# Designing a minibinder for a MaoC-like domain-containing protein

The target is a MaoC-like domain-containing protein.

Target sequence: MGISYEDLEVGSRTEVGKHRFTADEIVTFAQAYDPQPFHVDAQAAKSSMFGGLVASGWHTCSVFMGMLVRGVLQGSTSMGSPGIEEIRWIKPVRAGDTITMYNKILDKRLSESKPDRGIVTTEWEGVDEQGETVITVRSKVIFGLRSPQVRA

Starting minibinder: SLVMTAKEFRAKMLSIAEALLRRREERRRNRDGSSPEDEAIDRTLYETAQRFLAMAEFFPGEDSELWKELD

Structure prediction before any mutation:
Amino acid sequence: MGISYEDLEVGSRTEVGKHRFTADEIVTFAQAYDPQPFHVDAQAAKSSMFGGLVASGWHTCSVFMGMLVRGVLQGSTSMGSPGIEEIRWIKPVRAGDTITMYNKILDKRLSESKPDRGIVTTEWEGVDEQGETVITVRSKVIFGLRSPQVRA
Amino acid sequence: SLVMTAKEFRAKMLSIAEALLRRREERRRNRDGSSPEDEAIDRTLYETAQRFLAMAEFFPGEDSELWKELD
Repeated sequence: MGISYEDLEVGSRTEVGKHRFTADEIVTFAQAYDPQPFHVDAQAAKSSMFGGLVASGWHTCSVFMGMLVRGVLQGSTSMGSPGIEEIRWIKPVRAGDTITMYNKILDKRLSESKPDRGIVTTEWEGVDEQGETVITVRSKVIFGLRSPQVRA
Repeated sequence: SLVMTAKEFRAKMLSIAEALLRRREERRRNRDGSSPEDEAIDRTLYETAQRFLAMAEFFPGEDSELWKELD
């Protein structure tokens, strides 16, 4: 049985997965979409404010979605999200870094009009090997109830 | 910090996926045969594009009755 609204605990922080960012994948993504020198050229990156090759923020987001789909959404009652409330790129992701993704449940509430679902406020958090947060994404996600509310 | 509607975020994800897939097609068109390195780059482009497409599916492109309860 996949994750449903009832399974989500406010205040929880659950590890979803890990990903190691290689220099090759960083360059490959950036050459296609975000070709800033510090994303595509190790020498130029050394002279930049980052001091070395760093991943595009959009590349980091894509890795998060992949882990989220496999670890949380696949087989769940999720009905989707109305949008992104906040993305914060807090710390650079460097070639060689392994980032651990956590799914945090900040709040949840039942739908007032639809007895089969609730609205969950989530924050997706990426953490590096030093324990420091590198990215957060906050959004609302609608999840179905396993046992819908009974209405008069 | 970035604030986006589902429609805006979906459009962004599709745009990135398209760029990645276009890059992959251009690479394949411009070479004779494939090395292991070529295959690895092409696979990275494809797999990353699929992640952006998955994100786009999670955020509908039209306003929906589904979202009216969030306000």

Every structure and binding change described here comes from a computer model's assessment of predicted interfaces, not from measurement.

## Design 1: K12G, L45F, R51K

Q: The binder's K12 hydrogen-bonds to target Y33 and rests against W58, while L45 touches target T28 and R51 touches target S62. What do K12G, L45F and R51K do?

A: Predicted binding is sharply reduced, and the model cannot place the binder reliably. Glycine removes the lysine's side chain and tends to loosen helices, so it is a plausible contributor. The starting design remains the current lead.

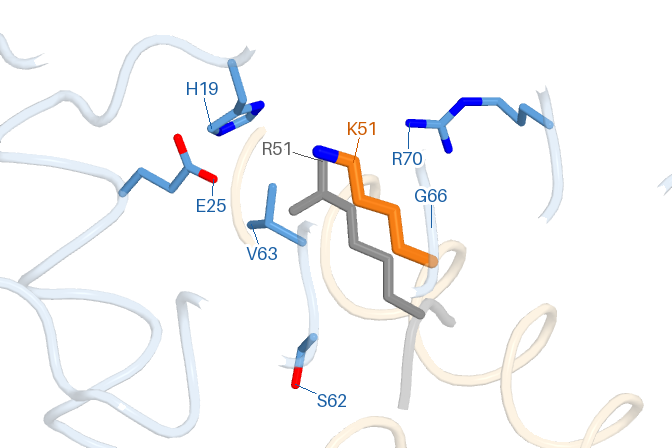
R51K near target S62, G66 and R70, with the old side chain in gray, the new one in orange and target residues in blue. Throughout, dashed lines are the polar contacts of just the one model drawn; the text follows the consensus of the predictions, so the two can differ.

## Design 2: R51E, M55L, P60A

Q: In the binder's second helix, R51 meets target S62 and M55 lies across target C61, S62 and M65. Loop residue P60 grazes target S81. How do R51E, M55L and P60A fare?

A: Computed binding goes down. E51 forms a salt bridge with target R70, but L55 reaches only M65 and A60 makes no lasting contact. The binder's F52 also loses target W58, and its E69 loses target K114. The lost packing may outweigh the new charge pair.

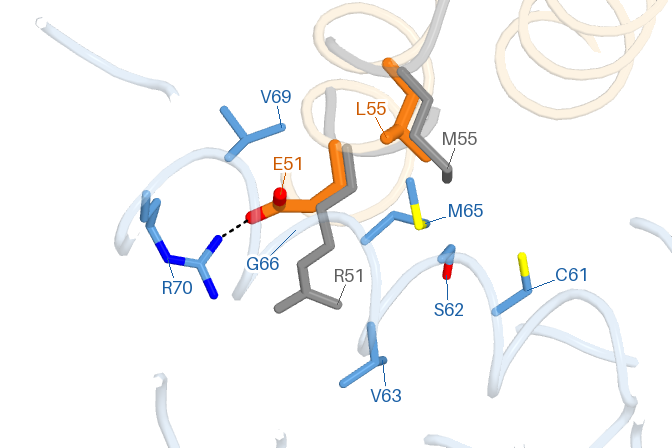
R51E and M55L beside target C61, S62, M65 and R70.

## Design 3: F9R, I16M, F52M

Q: The binder's F9 sits against target I84, I16 against target F29, Y33 and W58, and F52 against target F29, W58 and S62. What follows from F9R, I16M and F52M?

A: Predicted binding drops steeply, and no dependable pose emerges. Arginine brings a charge to a greasy surface, a likely cost, although the methionines could matter too.

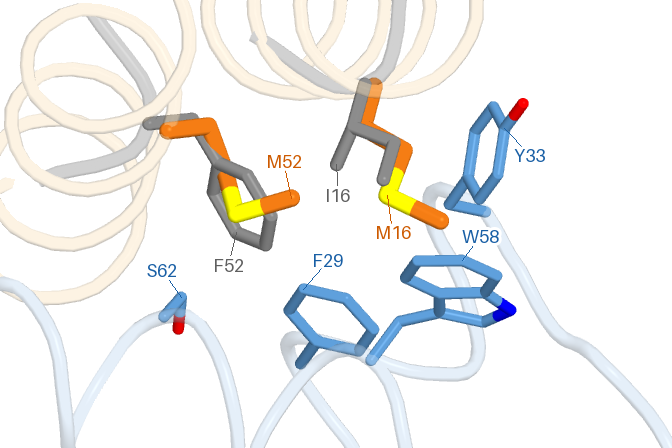
I16M and F52M near target F29, Y33 and W58.

## Design 4: V3F, A6R, F59T

Q: The binder's V3 touches target E85, A6 nestles against target P82 with a backbone hydrogen bond, and F59 covers target S81, G83 and I84. What about V3F, A6R and F59T?

A: Computed binding falls a long way, leaving the binder's position uncertain. Arginine may be too bulky beside P82, and threonine too small to cover what the phenylalanine did.

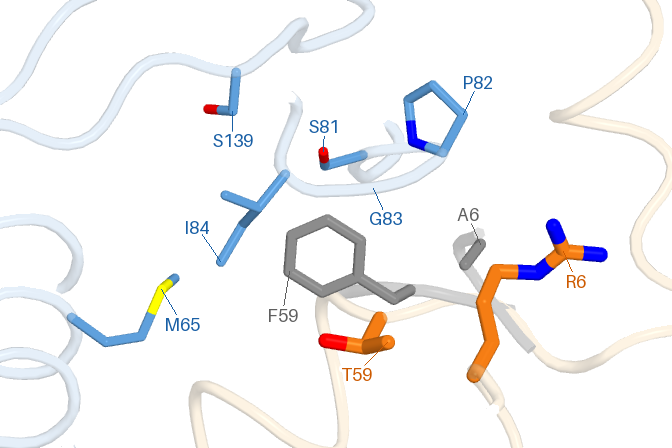
F59T and A6R around target S81, P82, G83 and I84.

## Design 5: L2I, R51D, E69S

Q: The binder's L2 leans on target W58 and pairs its backbone with I87, and R51 touches target S62. In the third helix, E69 hydrogen-bonds to target R109 and S111 and lies against K114. What is the effect of L2I, R51D and E69S?

A: Predicted binding is improved, and this becomes the current lead, carrying all three replacements forward.

D51 sits against target G66 and forms a salt bridge with R70. An acid should suit that neighbor better than another arginine, though design 2 shows that the bridge guarantees nothing. S69 hydrogen-bonds to target S111 through its backbone, bonds to R117, and fits against R117 and I142. I2 only brushes target I84 and E85.

Elsewhere, the binder's K68 and D71 gain hydrogen bonds to target S113, M55 trades target C61 and S62 for V69, and F52 loses target W58. The gain may come from the charge pair, the reseated tail or both.

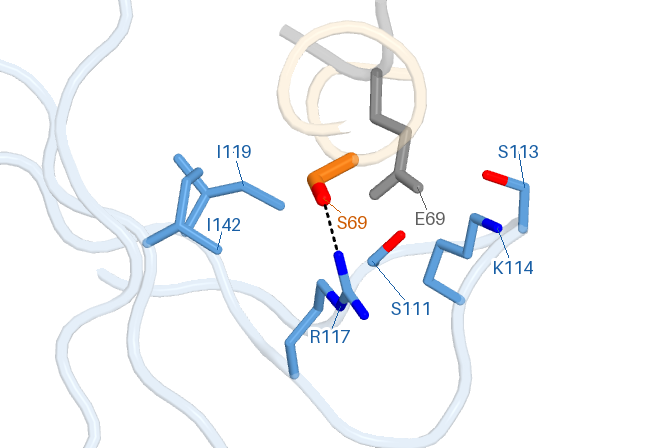
E69S among target S111, K114, R117 and I142.

## Design 6: R23M, D51L, L70E

Q: In the current lead, R23 touches target A32, and D51 meets target G66 and pairs with R70. L70 rests on target P82 and I119, its backbone bonded to R109. How does the binder respond to R23M, D51L and L70E?

A: There is a large fall in computed binding, with no trustworthy pose. Leucine cannot form the salt bridge, and glutamate puts a charge against nonpolar side chains. Either could be responsible.

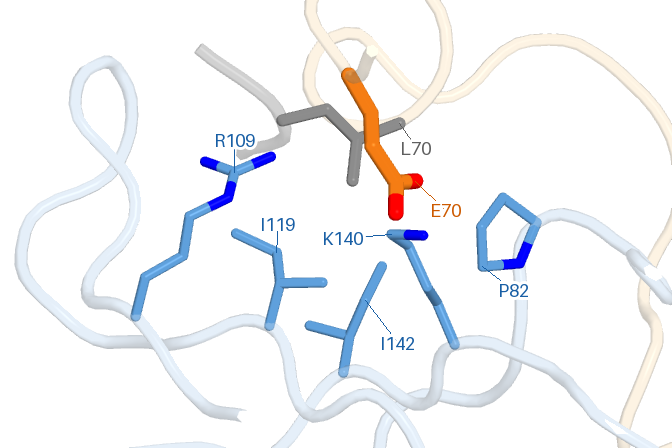
L70E near target P82, R109 and I119.

## Design 7: A19S, F58M, L66Q

Q: The binder's A19 skims target A32 and Y33. F58 contacts target L73, G80, S81 and V141, with a backbone bond to S81, and L66 touches target M79 and I142. Where do A19S, F58M and L66Q lead?

A: Predicted binding is greatly reduced, and the model settles on no convincing arrangement. Losing an aromatic ring and making a leucine polar probably weakens the hydrophobic contact in this region.

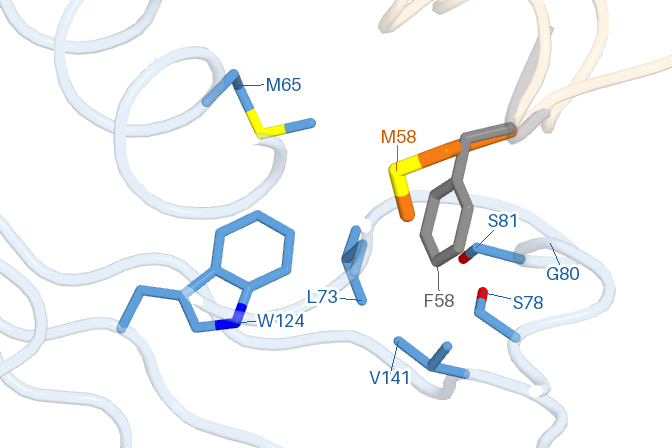
F58M near target L73, G80, S81 and V141.

## Design 8: T48L, F52A, D71R

Q: The binder's T48 and F52 both touch target F29, and F52 also meets S62. Its last residue, D71, hydrogen-bonds to target S111, E112 and S113, with its negative charge close to that of E112. What comes of T48L, F52A and D71R?

A: Computed binding goes up, and all three replacements pass into the current lead.

L48 lies against target E25 and F29, where leucine offers more nonpolar surface than threonine. R71 makes backbone hydrogen bonds with target E112 and S113, and the like-charge pairing is gone. A52 has no consistent contact, so the ring there is dispensable in this combination. The binder's F9 also gains target C61. Better packing and relief of repulsion are both plausible explanations, but neither is isolated.

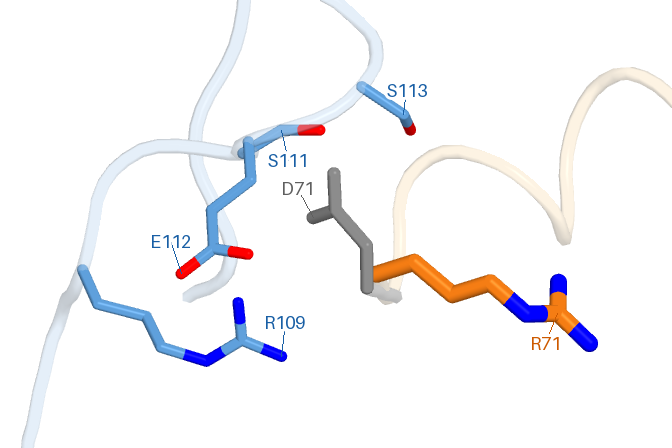
D71R beside target S111, E112 and S113.

## Design 9: M4S, F58Y, F59L

Q: The binder's M4 pairs its backbone with target I84. F58 now touches target L73 and S78 and bonds to the S81 backbone, while F59 spans target S81, G83, I84 and W124. What happens with M4S, F58Y and F59L?

A: Predicted binding is heavily reduced, with no reliable placement. Position 59 loses its ring, as in design 4, which hints that this patch prefers a broad, flat side chain. Both designs carry other replacements, however.

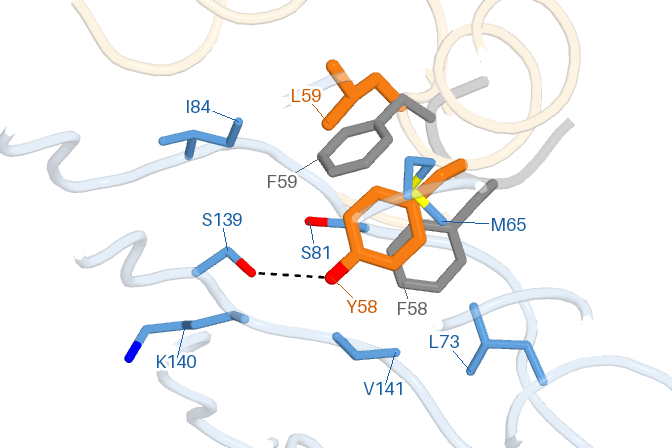
F58Y and F59L near target L73, S81 and I84.

## Design 10: F9P, K12R, K68R

Q: The binder's F9 contacts target C61, M65 and I84. K12 bonds to target Y33 and touches W58, and K68's backbone bonds to target S113. What do F9P, K12R and K68R change?

A: Computed binding goes down. Both arginines keep the lysines' contacts, and R12 lies against Y33 as well, but P9 retains only I84.

The binder's opening strand also shifts. I2, which in the current lead pairs with target I87, bonds to W89 instead, and M4 loses its bond to target I84. Proline may distort the first helix and displace the adjoining strand.

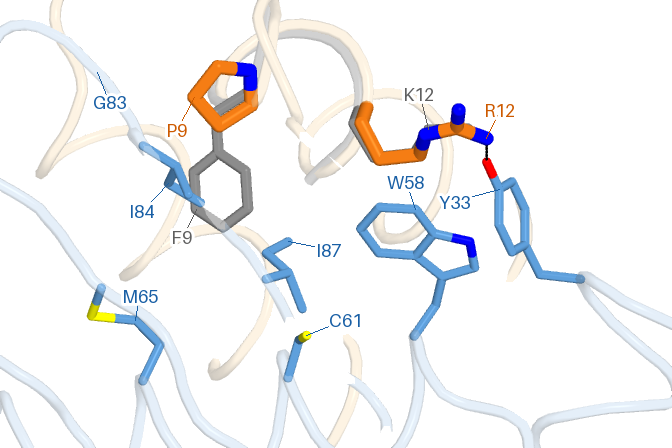
F9P and K12R near target Y33, W58, C61, M65 and I84.

## Design 11: M4I, A6S, F9L

Q: The binder's M4 and A6 make backbone bonds to target I84 and P82 respectively, and F9 touches target C61, M65 and I84. How do M4I, A6S and F9L compare?

A: Predicted binding is reduced. Those backbone bonds survive, S6 adds one to target S81, and the binder's F58 gains target M65. L9, however, touches G83 and I84 and misses C61 and M65. As with proline, a smaller side chain seems unable to bridge the target's strand and helix.

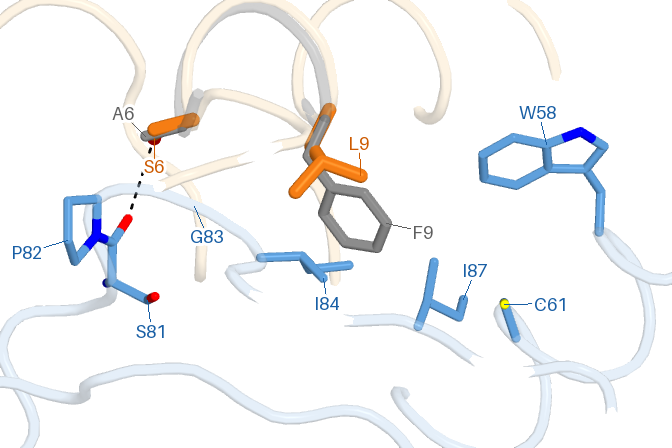
F9L and A6S near target C61, S81, P82 and I84.

## Design 12: A19L, R23E, R71T

Q: The binder's A19 touches target Y33, and R23 bonds to target Q31 and rests on A32. R71 pairs its backbone with target E112 and S113. What is the result of A19L, R23E and R71T?

A: Computed binding goes down substantially. L19 still touches Y33, and E23 keeps A32 but loses the Q31 bond. T71 keeps the backbone bond to E112 and hydrogen-bonds to S113. The binder's I41 takes over target T28 from T44. These modest changes do not explain so large a drop.

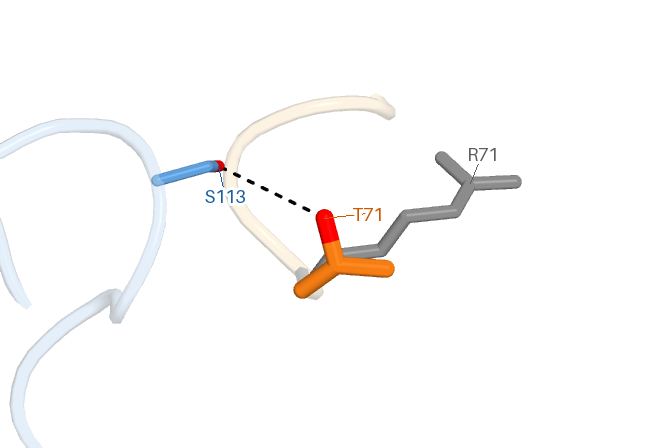
R71T beside target S113.

## Design 13: F58Y, K68Q, R71Y

Q: The binder's F58 lies against target L73 and S78 and bonds to S81. The backbone of K68 bonds to target S113, and that of R71 to target E112 and S113. What do F58Y, K68Q and R71Y bring?

A: Predicted binding is essentially unchanged, so the current lead stays. Y58 preserves the old contacts and adds target V69. Q68 adds a hydrogen bond to target K114, while Y71 holds only E112.

The tail's reliance on backbone bonds may explain its tolerance. Tyrosine also appears acceptable at 58, which points toward M4S or F59L as the trouble in design 9.

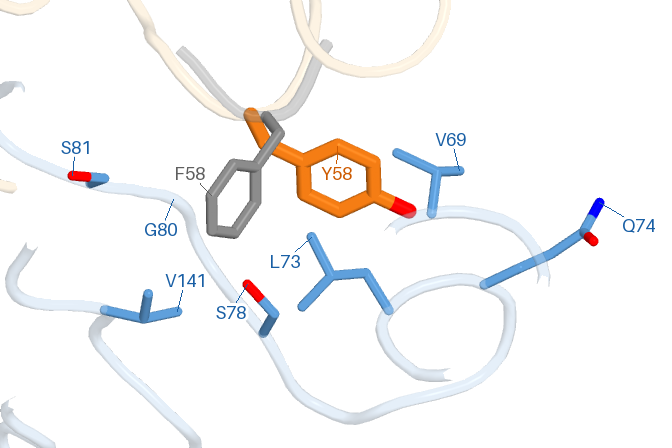
F58Y among target V69, L73, S78 and S81.

## Design 14: L45I, D51T, A54S

Q: Along the binder's second helix, L45 touches target T28, D51 meets target G66 and pairs with R70, and A54 touches target V69. What follows from L45I, D51T and A54S?

A: Predicted binding is much reduced. I45 keeps T28, but T51 contacts target S62 with no salt bridge, and S54 hardly reaches V69. The missing charge pair is a likely cause, and all three new residues are also poorer helix formers.

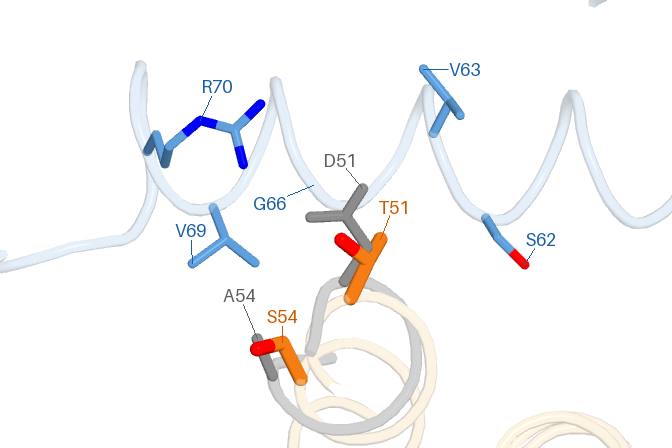
D51T and A54S near target S62, G66, V69 and R70.

## Design 15: V3M, F9Y, L48A

Q: The binder's V3 lightly brushes target I84 and E85, F9 sits against target C61, M65 and I84, and L48 against target E25 and F29. How do V3M, F9Y and L48A turn out?

A: Computed binding plunges, and the pose is left unresolved. Tyrosine's hydroxyl may fit poorly among nonpolar neighbors. With position 52 already alanine, L48A may also leave target F29 poorly covered.

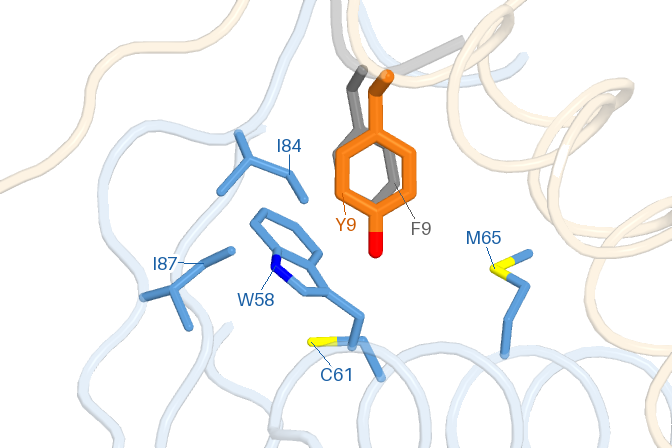
F9Y near target C61, M65 and I84.

## Design 16: M4R, R23F, S69E

Q: The binder's M4 pairs with the backbone of target I84, and R23 bonds to target Q31 and touches A32. S69 bonds to target S111 and R117 and contacts I142. What do M4R, R23F and S69E do?

A: Predicted binding is reduced by a wide margin. R4 loses its backbone bond, and the binder's I2 comes away from target I87 and W89. F23 touches Q31 and A32 without a hydrogen bond. E69 bonds to target R109, S111 and S113 and touches I119, but gives up R117 and I142.

The binder's L48 gains target H59 and its L70 gains target K140, while T44 loses target T28. The loosened strand pairing may be the main cost.

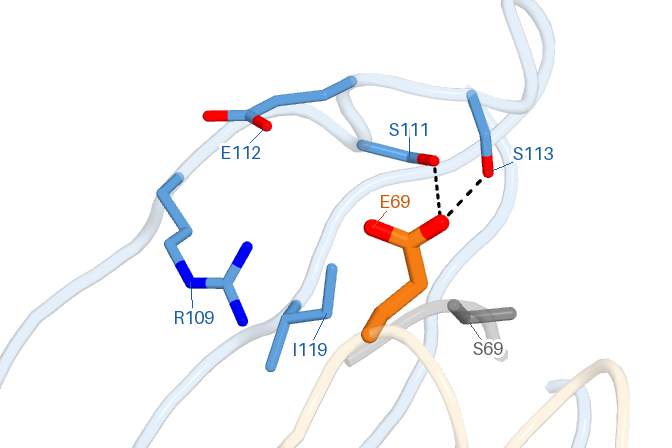
S69E near target R109, S111, S113 and I119, with the old binder overlaid on the new pose.

## What this target wants

Design 8 is the best overall, with a confidently modelled interface and predicted binding far above the start. It carries L2I, T48L, R51D, F52A, E69S and D71R.

Final minibinder: SIVMTAKEFRAKMLSIAEALLRRREERRRNRDGSSPEDEAIDRTLYELAQDALAMAEFFPGEDSELWKSLR

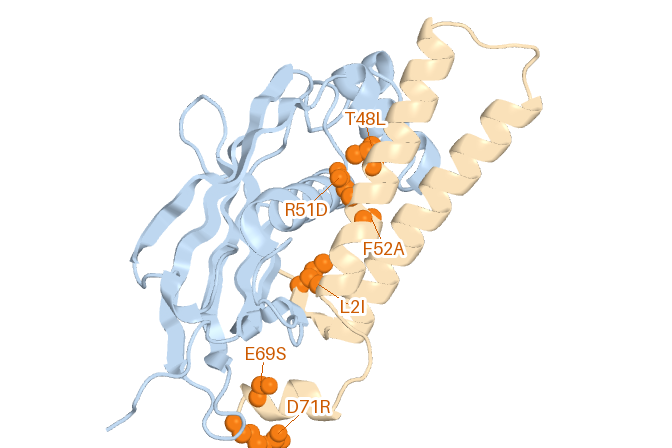
The final complex, with the target in pale blue, the binder in pale orange and side chains that differ from the start as orange spheres.

Because replacements came in groups, preferences at single positions are inferences. The predictions favor a binder whose I2, M4 and A6 pair their backbones with target I87, I84 and P82.

They also favor broad hydrophobic coverage. Binder F9 bridges target C61, M65 and I84, and F59 covers target S81, G83, I84 and W124. Phenylalanine or tyrosine at 58 lies against target L73. Binder M13, I16, L20 and L48 cover the patch around target F29, Y33 and W58, while L66, W67 and L70 meet the surface around target P82 and I142.

Among polar contacts, the predictions favor aspartate at 51 opposite target R70, with K12 and R23 bonding to target Y33 and Q31. The tail does well with a small serine at 69 and a non-acidic residue at 71, its backbone bonded along target S111 to S113.

The changes to avoid, on these predictions, are replacing F9, removing the rings at 58 or 59, putting polar side chains at 66 or 70, dropping the acid at 51, and disturbing the opening strand's pairing with the target.